The target is a subtilisin inhibitor domain-containing protein from Streptomyces.

Target sequence: MLTVGQGESRATATVQRAVTLSCMPGARGSHPDPQAACTQLRAVAGDFNAITATPSDRLCTKEWNPFVVTADGVWQGKRVSYSYTFANACAMNSDLDSVFAF

Starting minibinder, 91 residues: SLKELLKKAQKELSKEAKKLAEKYGGVASVQIKNGEIEIIVLVPKENLKEVKKKLKKLIENVLREKFPGLSEKIVKFSIYSDDEQVYYAPQ

Predicted complex (target, then binder):
């Protein structure tokens, strides 16, 4: 399960969007583009930090209006409980790819 | 207003659904989509049937006790096994 919410942490955020994503036996779920999301996730071998913490060339304000993304489930037999907090929507949209693009 | 009721219901159902899911080793999320409330729960496979039963009662109780102006028809839920990989959905 993947979520995007407004707030400082997964514990305090108000969830705005939530989708399911399955990549085996094929790409499926309520994610708007499951195949692209699964391709990205396989390319980084399930390392969500490679998706969220990637440097961006886009200039953003330094306004503090945090958004948090979460991933919970199982990846290759291991439980996933991941969260990452962006300083604002511009920072989130500059660093997000297919997996969290919903 | 209906918008305010939906937001208050989303917050209350989120709190209760998260408690239920955590008790059974899982996670839950509640969003508002197209004027409806959608609850997504991910729990271990062995807990699917029990959580489904308890989630139905939880929704009924919360709406009856705290939101009598809202129909149960506006609340939808889906329950998935978290024993599966994020990209995997076995049959």
């Amino acid at each position: 399960m993947l979520t995007v919410g407004q707030g400082e942490s997964r514990a305090t955020a108000t969830v705005q969007r939530a989708v399911t994503l399955s990549c085996m036996p094929g790409a499926r779920g309520s994610h708007p583009d499951p195949q692209a999301a699964c391709t990205q996730l396989r390319a980084v071998a399930g390392d969500f930090n490679a998706i969220t913490a990637t440097p961006s060339d886009r200039l953003c304000t330094k306004e503090w209006n945090p958004f948090v993304v979460t991933a919970d489930g199982v990846w290759q037999g291991k439980r996933v409980s991941y969260s990452y907090t962006f300083a604002n929507a511009c920072a989130m949209n500059s660093d997000l790819d297919s997996v969290f693009a919903f | 207003s209906l918008k305010e009721l939906l937001k208050k219901a989303q917050k209350e159902l989120s709190k209760e659904a998260k408690k239920l899911a955590e008790k059974y080793g899982g996670v839950a999320s509640v969003q508002i989509k197209n004027g409806e409330i959608e609850i997504i729960v991910l729990v271990p496979k062995e807990n699917l049937k029990e959580v489904k039963k308890k989630l139905k009662k939880l929704i009924e109780n919360v709406l009856r006790e705290k939101f009598p102006g809202l129909s149960e028809k506006i609340v939808k839920f889906s329950i998935y096994s978290d024993d599966e990989q994020v990209y995997y959905a076995p049959q």

The site lies mainly on the target's strands and adjoining loops, around Met1 to Thr3, Thr14 to Met24 and Ala71 to Val80. Structures and outcomes here are all computed predictions, with nothing measured in a laboratory. Every substitution is in the binder, and each variant is built on and compared with the best design so far.

## Variant 1: Tyr87Asp

The binder's loop residue Tyr87 only grazes target Val74. Should we expect Tyr87Asp to boost binding?

Result: No, expect about the same binding, so the starting design stays. Asp87 rests against target Met24, and the aromatic ring appears dispensable in this pose.

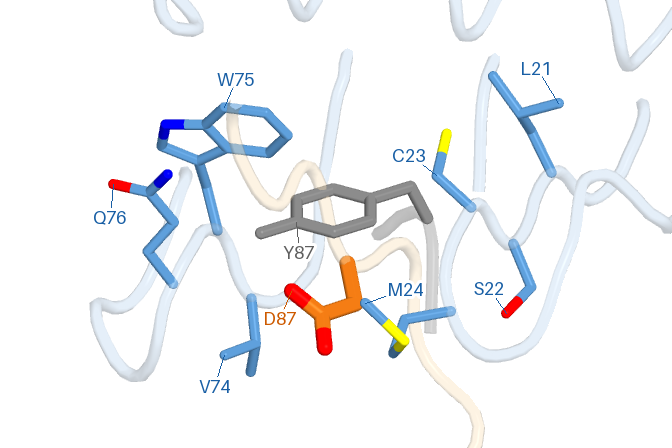
Tyr87Asp, with the old side chain in gray, the new one in orange and target residues, including Met24 and Val74, in blue. Only one of the repeated predictions is pictured each time, with dashes for its possible hydrogen bonds; a bond that most other predictions lack is treated as absent in the text.

## Variant 2: Gln10Lys

Gln10, in the binder's first helix, hydrogen-bonds to the backbone of target Val15. In which direction does Gln10Lys push predicted binding?

Result: Downward, and Gln10 stays. No reliable pose emerges. Glutamine's amide can both donate and accept hydrogen bonds, and the longer, charged lysine may be unable to reproduce its backbone contact.

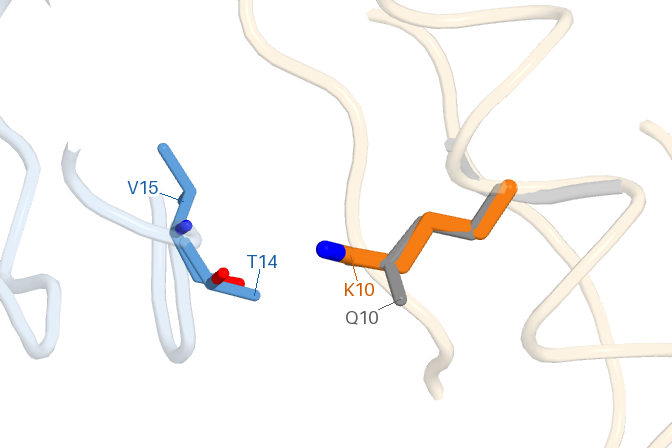
Gln10Lys laid onto the earlier design's pose, beside target Thr14 and Val15.

## Variant 3: Asp83Val

Asp83, in a binder loop, makes marginal contact with target Val74. If Asp83Val were made, would binding suffer?

Result: No, it is predicted to hold steady, and the substitution is not kept. Val83 has equally little contact with target Val74, which suggests that neither side chain contributes much.

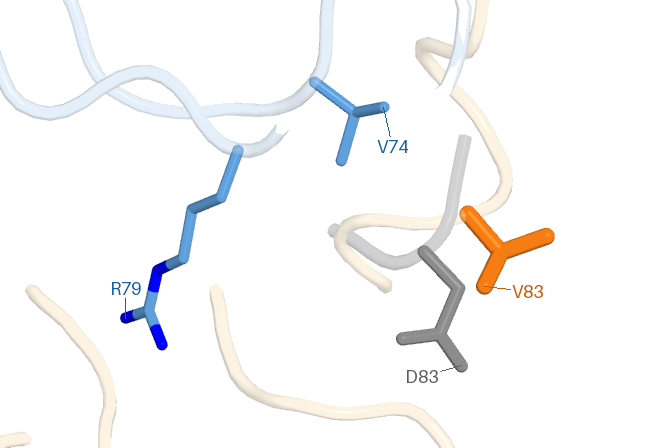
Asp83Val with target Val74 and Arg79.

## Variant 4: Ser29Lys, Tyr87Phe, Ala89Gly

Ser29, on the binder's first strand, sits against target Met1. Of the binder's loop residues, Tyr87 grazes target Val74 and Ala89 has no consistent contact. Should we expect Ser29Lys, Tyr87Phe and Ala89Gly together to boost binding?

Result: No, expect a decline, and the set is dropped. The binder cannot be placed with confidence. A long, charged Lys29 crowding target Met1 is a plausible cause, although this variant does not isolate it.

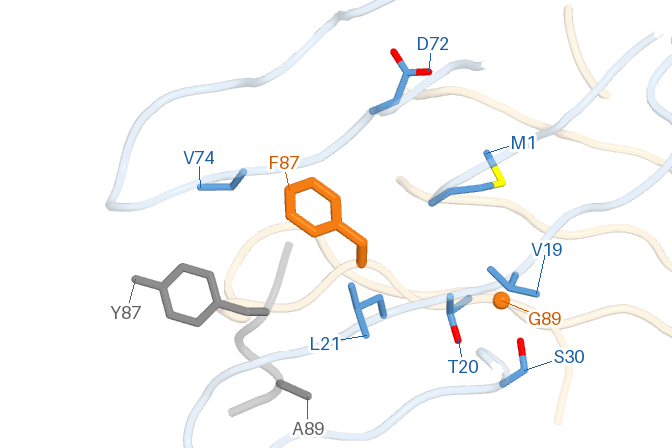
Tyr87Phe and Ala89Gly laid onto the earlier pose, with target residues including Met1, Leu21 and Val74.

## Variant 5: Ser29Trp

The binder's Ser29 meets target Met1 with a very small side chain. In which direction does Ser29Trp push predicted binding?

Result: Downward, so Ser29 stays. The pose is uncertain, but the space between this strand and the target is probably too tight for tryptophan's double ring.

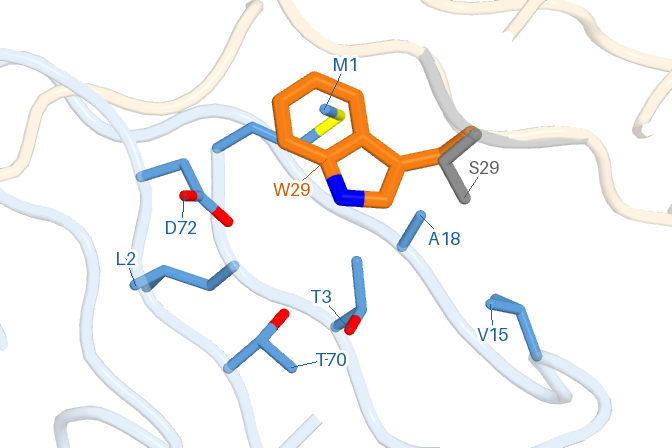
Ser29Trp laid onto the earlier pose, near target Met1, Thr3, Val15 and Ala18.

## Variant 6: Asp82Tyr, Val86Phe

In the loop after the binder's third strand, Asp82 forms a salt bridge with target Arg79, while Val86 has no lasting contact. If Asp82Tyr and Val86Phe were made, would binding suffer?

Result: No, predicted binding improves greatly, and this becomes the best design so far. Tyr82 lies against target Asp72, Gly73 and Arg79. Phe86 nestles among target Leu2, Leu21, Leu41, Phe48, Ala71, Asp72 and Gly73, and its backbone hydrogen-bonds to those of target Leu21 and Cys23. The pose shifts, bringing binder Ser29, Ile40 and Leu42 against target Val15, Thr20 and Asp72, respectively. Burying a ring in a largely hydrophobic pocket probably helps, but the two substitutions cannot be credited separately.

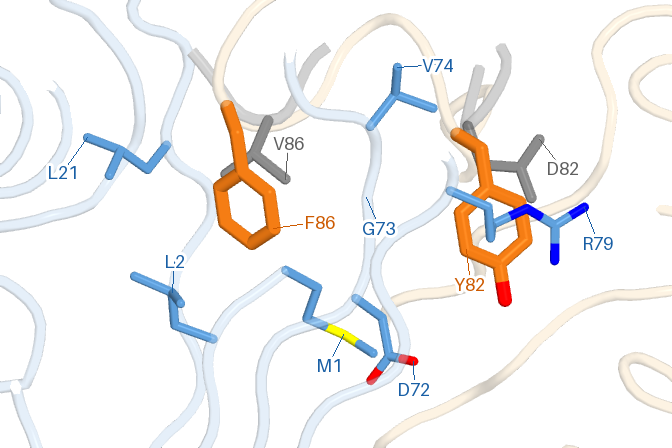
Val86Phe and Asp82Tyr with target residues including Leu2, Leu21, Asp72 and Arg79.

## Variant 7: Lys18Glu, Tyr80Phe

Lys18, in the binder's first helix, brushes target Arg10 and Ala11. Tyr80, on its third strand, leans on target Thr20. Should we expect Lys18Glu with Tyr80Phe to boost binding?

Result: No, expect little change; neither is kept. Glu18 has no persistent contact and Phe80 still meets target Thr20, suggesting that the ring can serve without its hydroxyl.

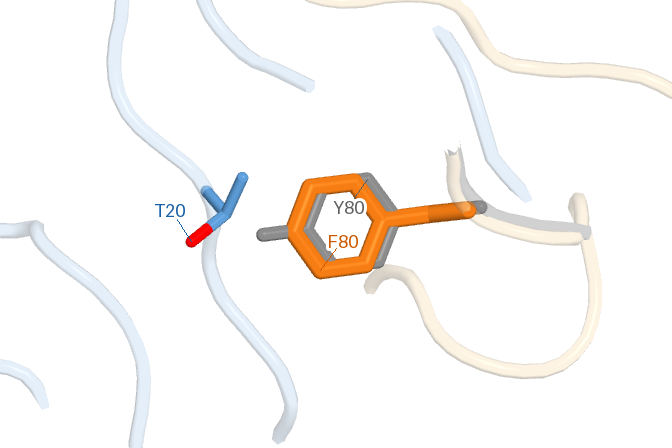
Tyr80Phe beside target Thr20.

## Variant 8: Gln85Tyr, Tyr87Glu

The binder's loop residue Gln85 hydrogen-bonds to the backbone of target Met1 and Leu21 and touches target Thr20. Binder Tyr87 now rests on target Met24 and Trp75, and both binder residues pair backbone to backbone with target Val74. In which direction do Gln85Tyr and Tyr87Glu push predicted binding?

Result: Downward, and both are dropped. Tyr85 makes a backbone hydrogen bond to target Ser22, while Glu87 only skims the surface. In the shifted pose, binder Tyr88 reaches target Leu41 and Phe48, but binder Phe86 loses target Phe48 and Ala71, and binder Ile40 loses target Thr20. The lost hydrogen bonds may have helped seat Phe86.

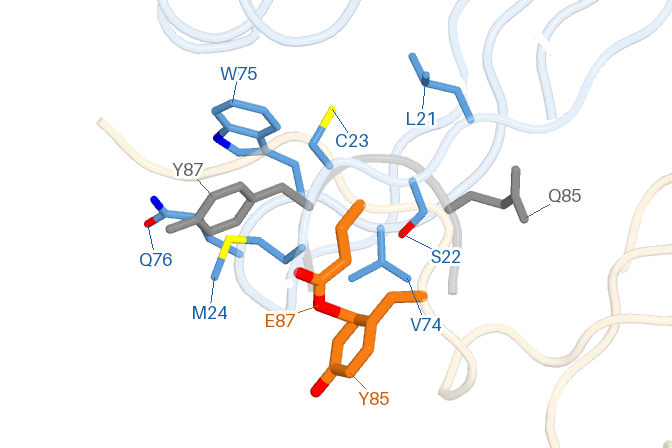
Tyr87Glu and Gln85Tyr with target Leu21 to Met24 and Val74 to Gln76.

## Variant 9: Gly25Glu, Tyr82Arg, Asp83Tyr

In the binder's loops, Gly25 and Asp83 lightly touch target Arg79 and Val74, respectively, and Tyr82 covers target Asp72, Gly73 and Arg79. If Gly25Glu, Tyr82Arg and Asp83Tyr were made, would binding suffer?

Result: Yes, predicted binding suffers badly, and none is kept. There is no dependable pose. Arg82 would put positive charge near target Arg79 in place of a ring, though the other substitutions may also hurt.

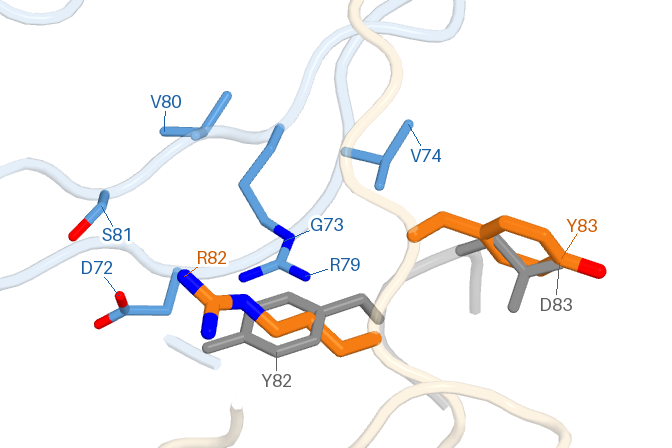
Tyr82Arg and Asp83Tyr laid onto the earlier pose, near target Asp72, Val74 and Arg79.

## Variant 10: Val27Asp

Val27, on the binder's first strand, contacts target Met1 and Asp72. Should we expect Val27Asp to boost binding?

Result: No, expect a steep decline, so Val27 stays. No trustworthy pose is found. Aspartate probably gives up nonpolar contact with target Met1 while repelling target Asp72.

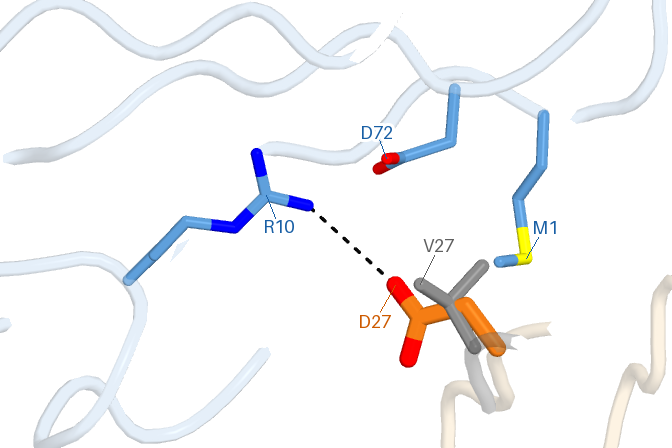
Val27Asp with target Met1, Arg10 and Asp72.

## Variant 11: Gln31Leu, Tyr87Asp, Tyr88Lys

Gln31, on the binder's first strand, touches target Arg17 and Ala18 and hydrogen-bonds to the latter's backbone. In the binder's final loop, Tyr87 contacts target Met24, Val74 and Trp75, and Tyr88 grazes target Met24. In which direction do Gln31Leu, Tyr87Asp and Tyr88Lys push predicted binding?

Result: Upward, and all three enter the best design so far. Leu31 spans target Val15, Arg17 and Ala18. Asp87 keeps the backbone bond to target Val74 and contact with target Trp75, while Lys88 remains peripheral. Binder Ser29 loses target Val15, and binder Ile40 loses target Ala18 and Thr20. Leucine's nonpolar fit may outweigh the lost hydrogen bond, but its share of the gain is not isolated.

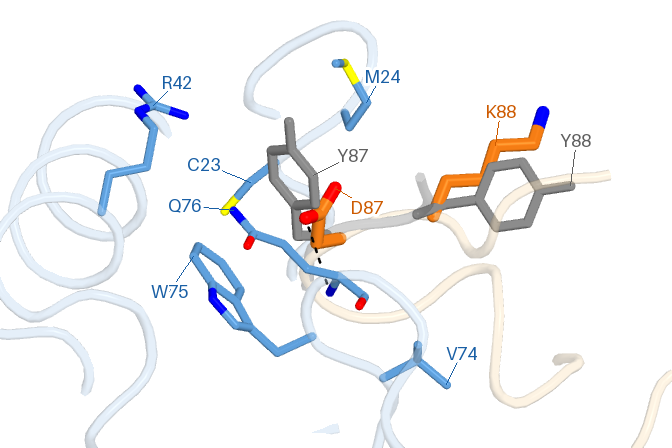
Tyr87Asp and Tyr88Lys with target residues including Met24, Val74 and Trp75.

## Variant 12: Ser29Asp, Tyr80Phe

On the binder's strands, Ser29 meets target Met1 and Tyr80 meets target Thr20. If Ser29Asp and Tyr80Phe were made, would binding suffer?

Result: Yes, a large loss is predicted, and both are dropped. The pose is unresolved. Since Tyr80Phe is tolerated in variant 7, suspicion falls on Asp29, whose charge would be costly to bury against methionine.

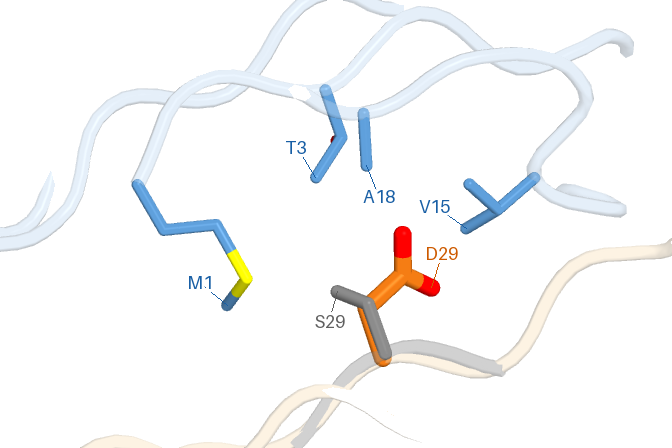
Ser29Asp laid onto the earlier pose, with target Met1, Thr3, Val15 and Ala18.

## Variant 13: Ile40Ala, Gln85Ala, Phe86Leu

Ile40, on the binder's second strand, touches target Met1. Binder Gln85 hydrogen-bonds to target Met1, Leu21 and Val74, and binder Phe86 fills the hydrophobic pocket. Should we expect Ile40Ala, Gln85Ala and Phe86Leu to boost binding?

Result: No, expect a sharp decline; none is kept. Ala40 scarcely reaches target Met1, Ala85 has no stable contact, and Leu86 retains only target Val74. The pose shifts, gaining some contacts elsewhere and losing others. Smaller side chains probably leave the site underfilled, and alanine cannot replace glutamine's amide.

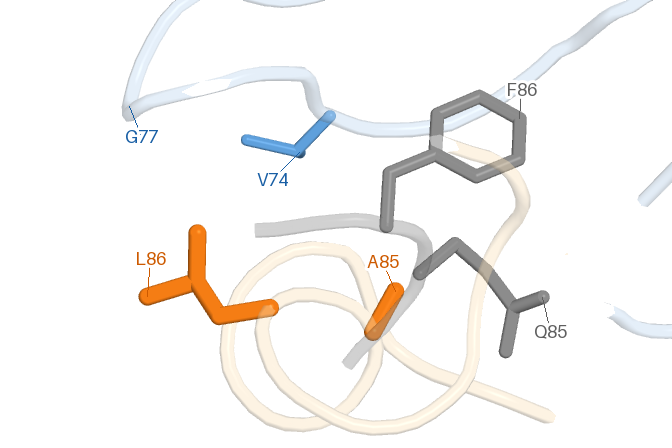
Phe86Leu and Gln85Ala, with the old binder laid onto the new pose, near target Val74 and Gly77.

## Variant 14: Leu42Asn, Tyr82Asn, Gln85Met

Leu42, on the binder's second strand, lies against target Met1 and Asp72. Binder Tyr82 covers target Asp72 and Gly73 and hydrogen-bonds to target Arg79, while binder Gln85 bonds to the target's backbone. In which direction do Leu42Asn, Tyr82Asn and Gln85Met push predicted binding?

Result: Steeply downward, so the set is discarded. Without a reliable pose the cause is uncertain, but the asparagines offer less nonpolar surface and methionine lacks glutamine's amide.

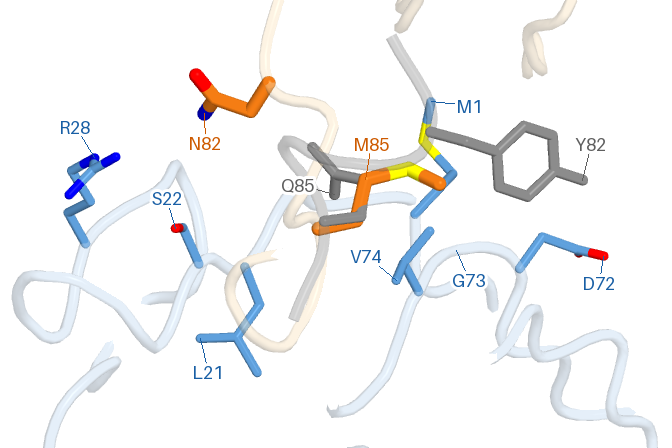
Gln85Met and Tyr82Asn with target residues including Met1, Leu21 and Asp72.

## Variant 15: Ala89Gly

Ala89, in the loop near the binder's C-terminus, just brushes target Val74. If Ala89Gly were made alone, would binding suffer?

Result: No, binding is predicted to improve, making this the best design so far. Gly89 only skims target Gln76 and Gly77, but binder Lys88 gains a backbone-to-backbone hydrogen bond with target Gly77, and binder Ile40 regains target Ala18. Glycine's flexibility may let the tail settle along the target. In variant 4, the other substitutions or the earlier pose could have masked any benefit.

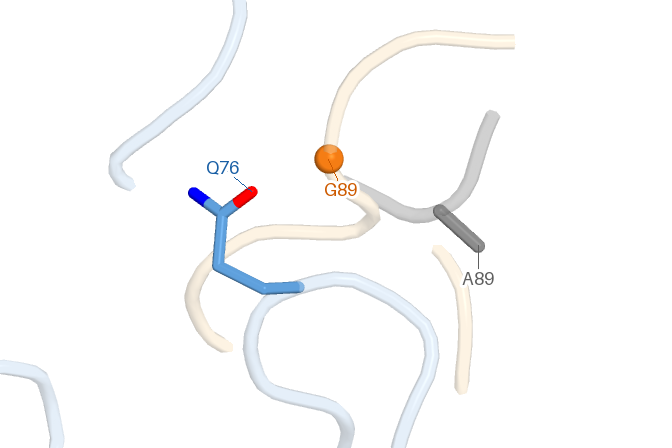
Ala89Gly, with the old binder laid onto the new pose, beside target Gln76.

## Variant 16: Tyr82Glu, Phe86Ile

Binder Tyr82 lies across target Asp72 to Val74 and hydrogen-bonds to target Arg79. Binder Phe86 reaches pocket residues including target Leu2, Leu21 and Phe48. Should we expect Tyr82Glu with Phe86Ile to boost binding?

Result: No, expect a decline, and both rings stay. Glu82 forms a salt bridge with target Arg79 and a backbone bond with target Val74. Ile86 keeps the backbone bonds to target Leu21 and Cys23 but otherwise meets only target Trp75 and Val80. The new polar contacts apparently cannot make up for the lost aromatic packing.

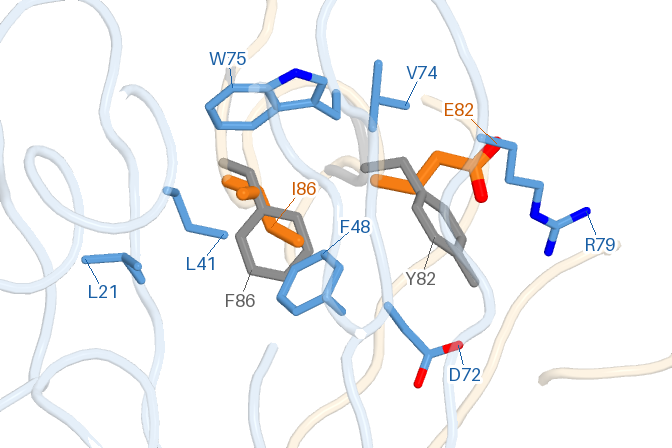
Phe86Ile and Tyr82Glu with target residues including Leu21, Phe48, Trp75 and Arg79.

## Variant 17: Leu31Glu, Ile40Val, Gly89Glu

On the binder's strands, Leu31 spans target Val15 to Ala18, and Ile40 touches target Met1 and Ala18. In its tail, Gly89 skims target Gln76 and Gly77. In which direction do Leu31Glu, Ile40Val and Gly89Glu push predicted binding?

Result: Far downward, and none is kept. Glu31 touches target Arg17 and hydrogen-bonds to the backbone of target Ala18, but loses target Val15 and Gln16. Val40 retains only target Met1, Glu89 stays marginal, and binder Phe86 loses target Trp75. Thinner nonpolar contact and a less flexible tail may both contribute.

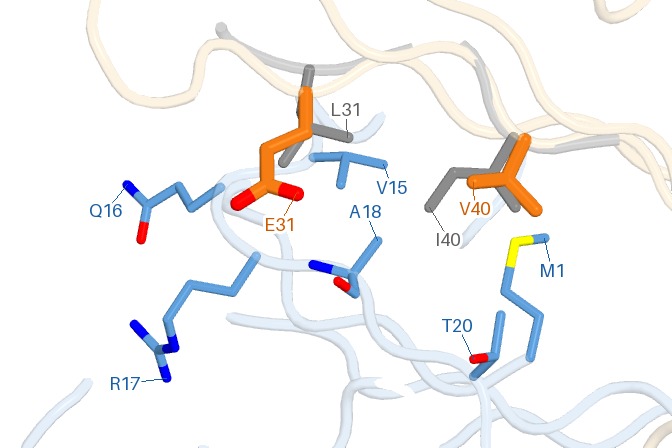
Leu31Glu and Ile40Val with target Met1, Val15 to Ala18 and Thr20.

## The design and its target

The best design overall is variant 15, which carries Gln31Leu, Asp82Tyr, Val86Phe, Tyr87Asp, Tyr88Lys and Ala89Gly. Its interface is modelled with confidence, and it is predicted to bind far better than the start.

Final sequence: SLKELLKKAQKELSKEAKKLAEKYGGVASVLIKNGEIEIIVLVPKENLKEVKKKLKKLIENVLREKFPGLSEKIVKFSIYSYDEQFDKGPQ

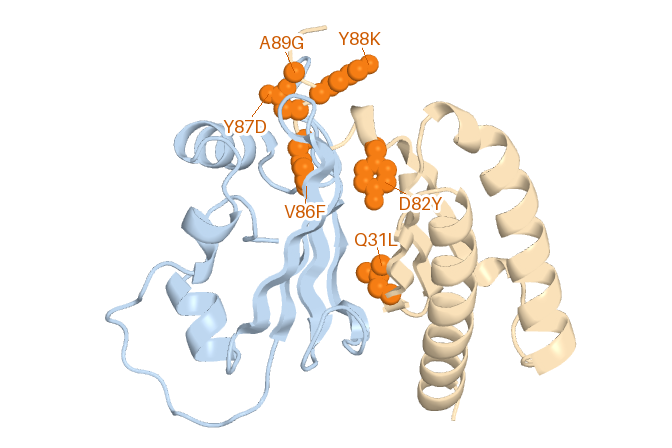
The final complex, with the target in pale blue, the binder in pale orange and side chains that differ from the start as orange spheres.

The predictions favor a binder loop anchored by aromatic side chains: Phe86 in the pocket lined by target Leu2, Leu21, Phe48 and Trp75, and Tyr82 across target Asp72 to Val74 and Arg79. They also favor hydrogen bonds to the target's backbone, from the amides of binder Gln10 and Gln85 and from the main chain of binder residues 85 to 88, followed by a flexible Gly89.

On the binder's strands, the preferred surface is mostly nonpolar. Val27, Leu31, Ile40 and Leu42 surround a small, neutral Ser29, covering target Met1, Val15 to Ala18 and Asp72, while a ring at binder position 80 meets target Thr20. Charge appears tolerable at binder positions 18, 83, 87 and 88. The predictions argue against charge at binder positions 27, 29 and 31, bulk at 29, replacing the glutamines at 10 and 85, and removing the rings at 82 and 86, although several of these cautions rest on substitutions made only in combination.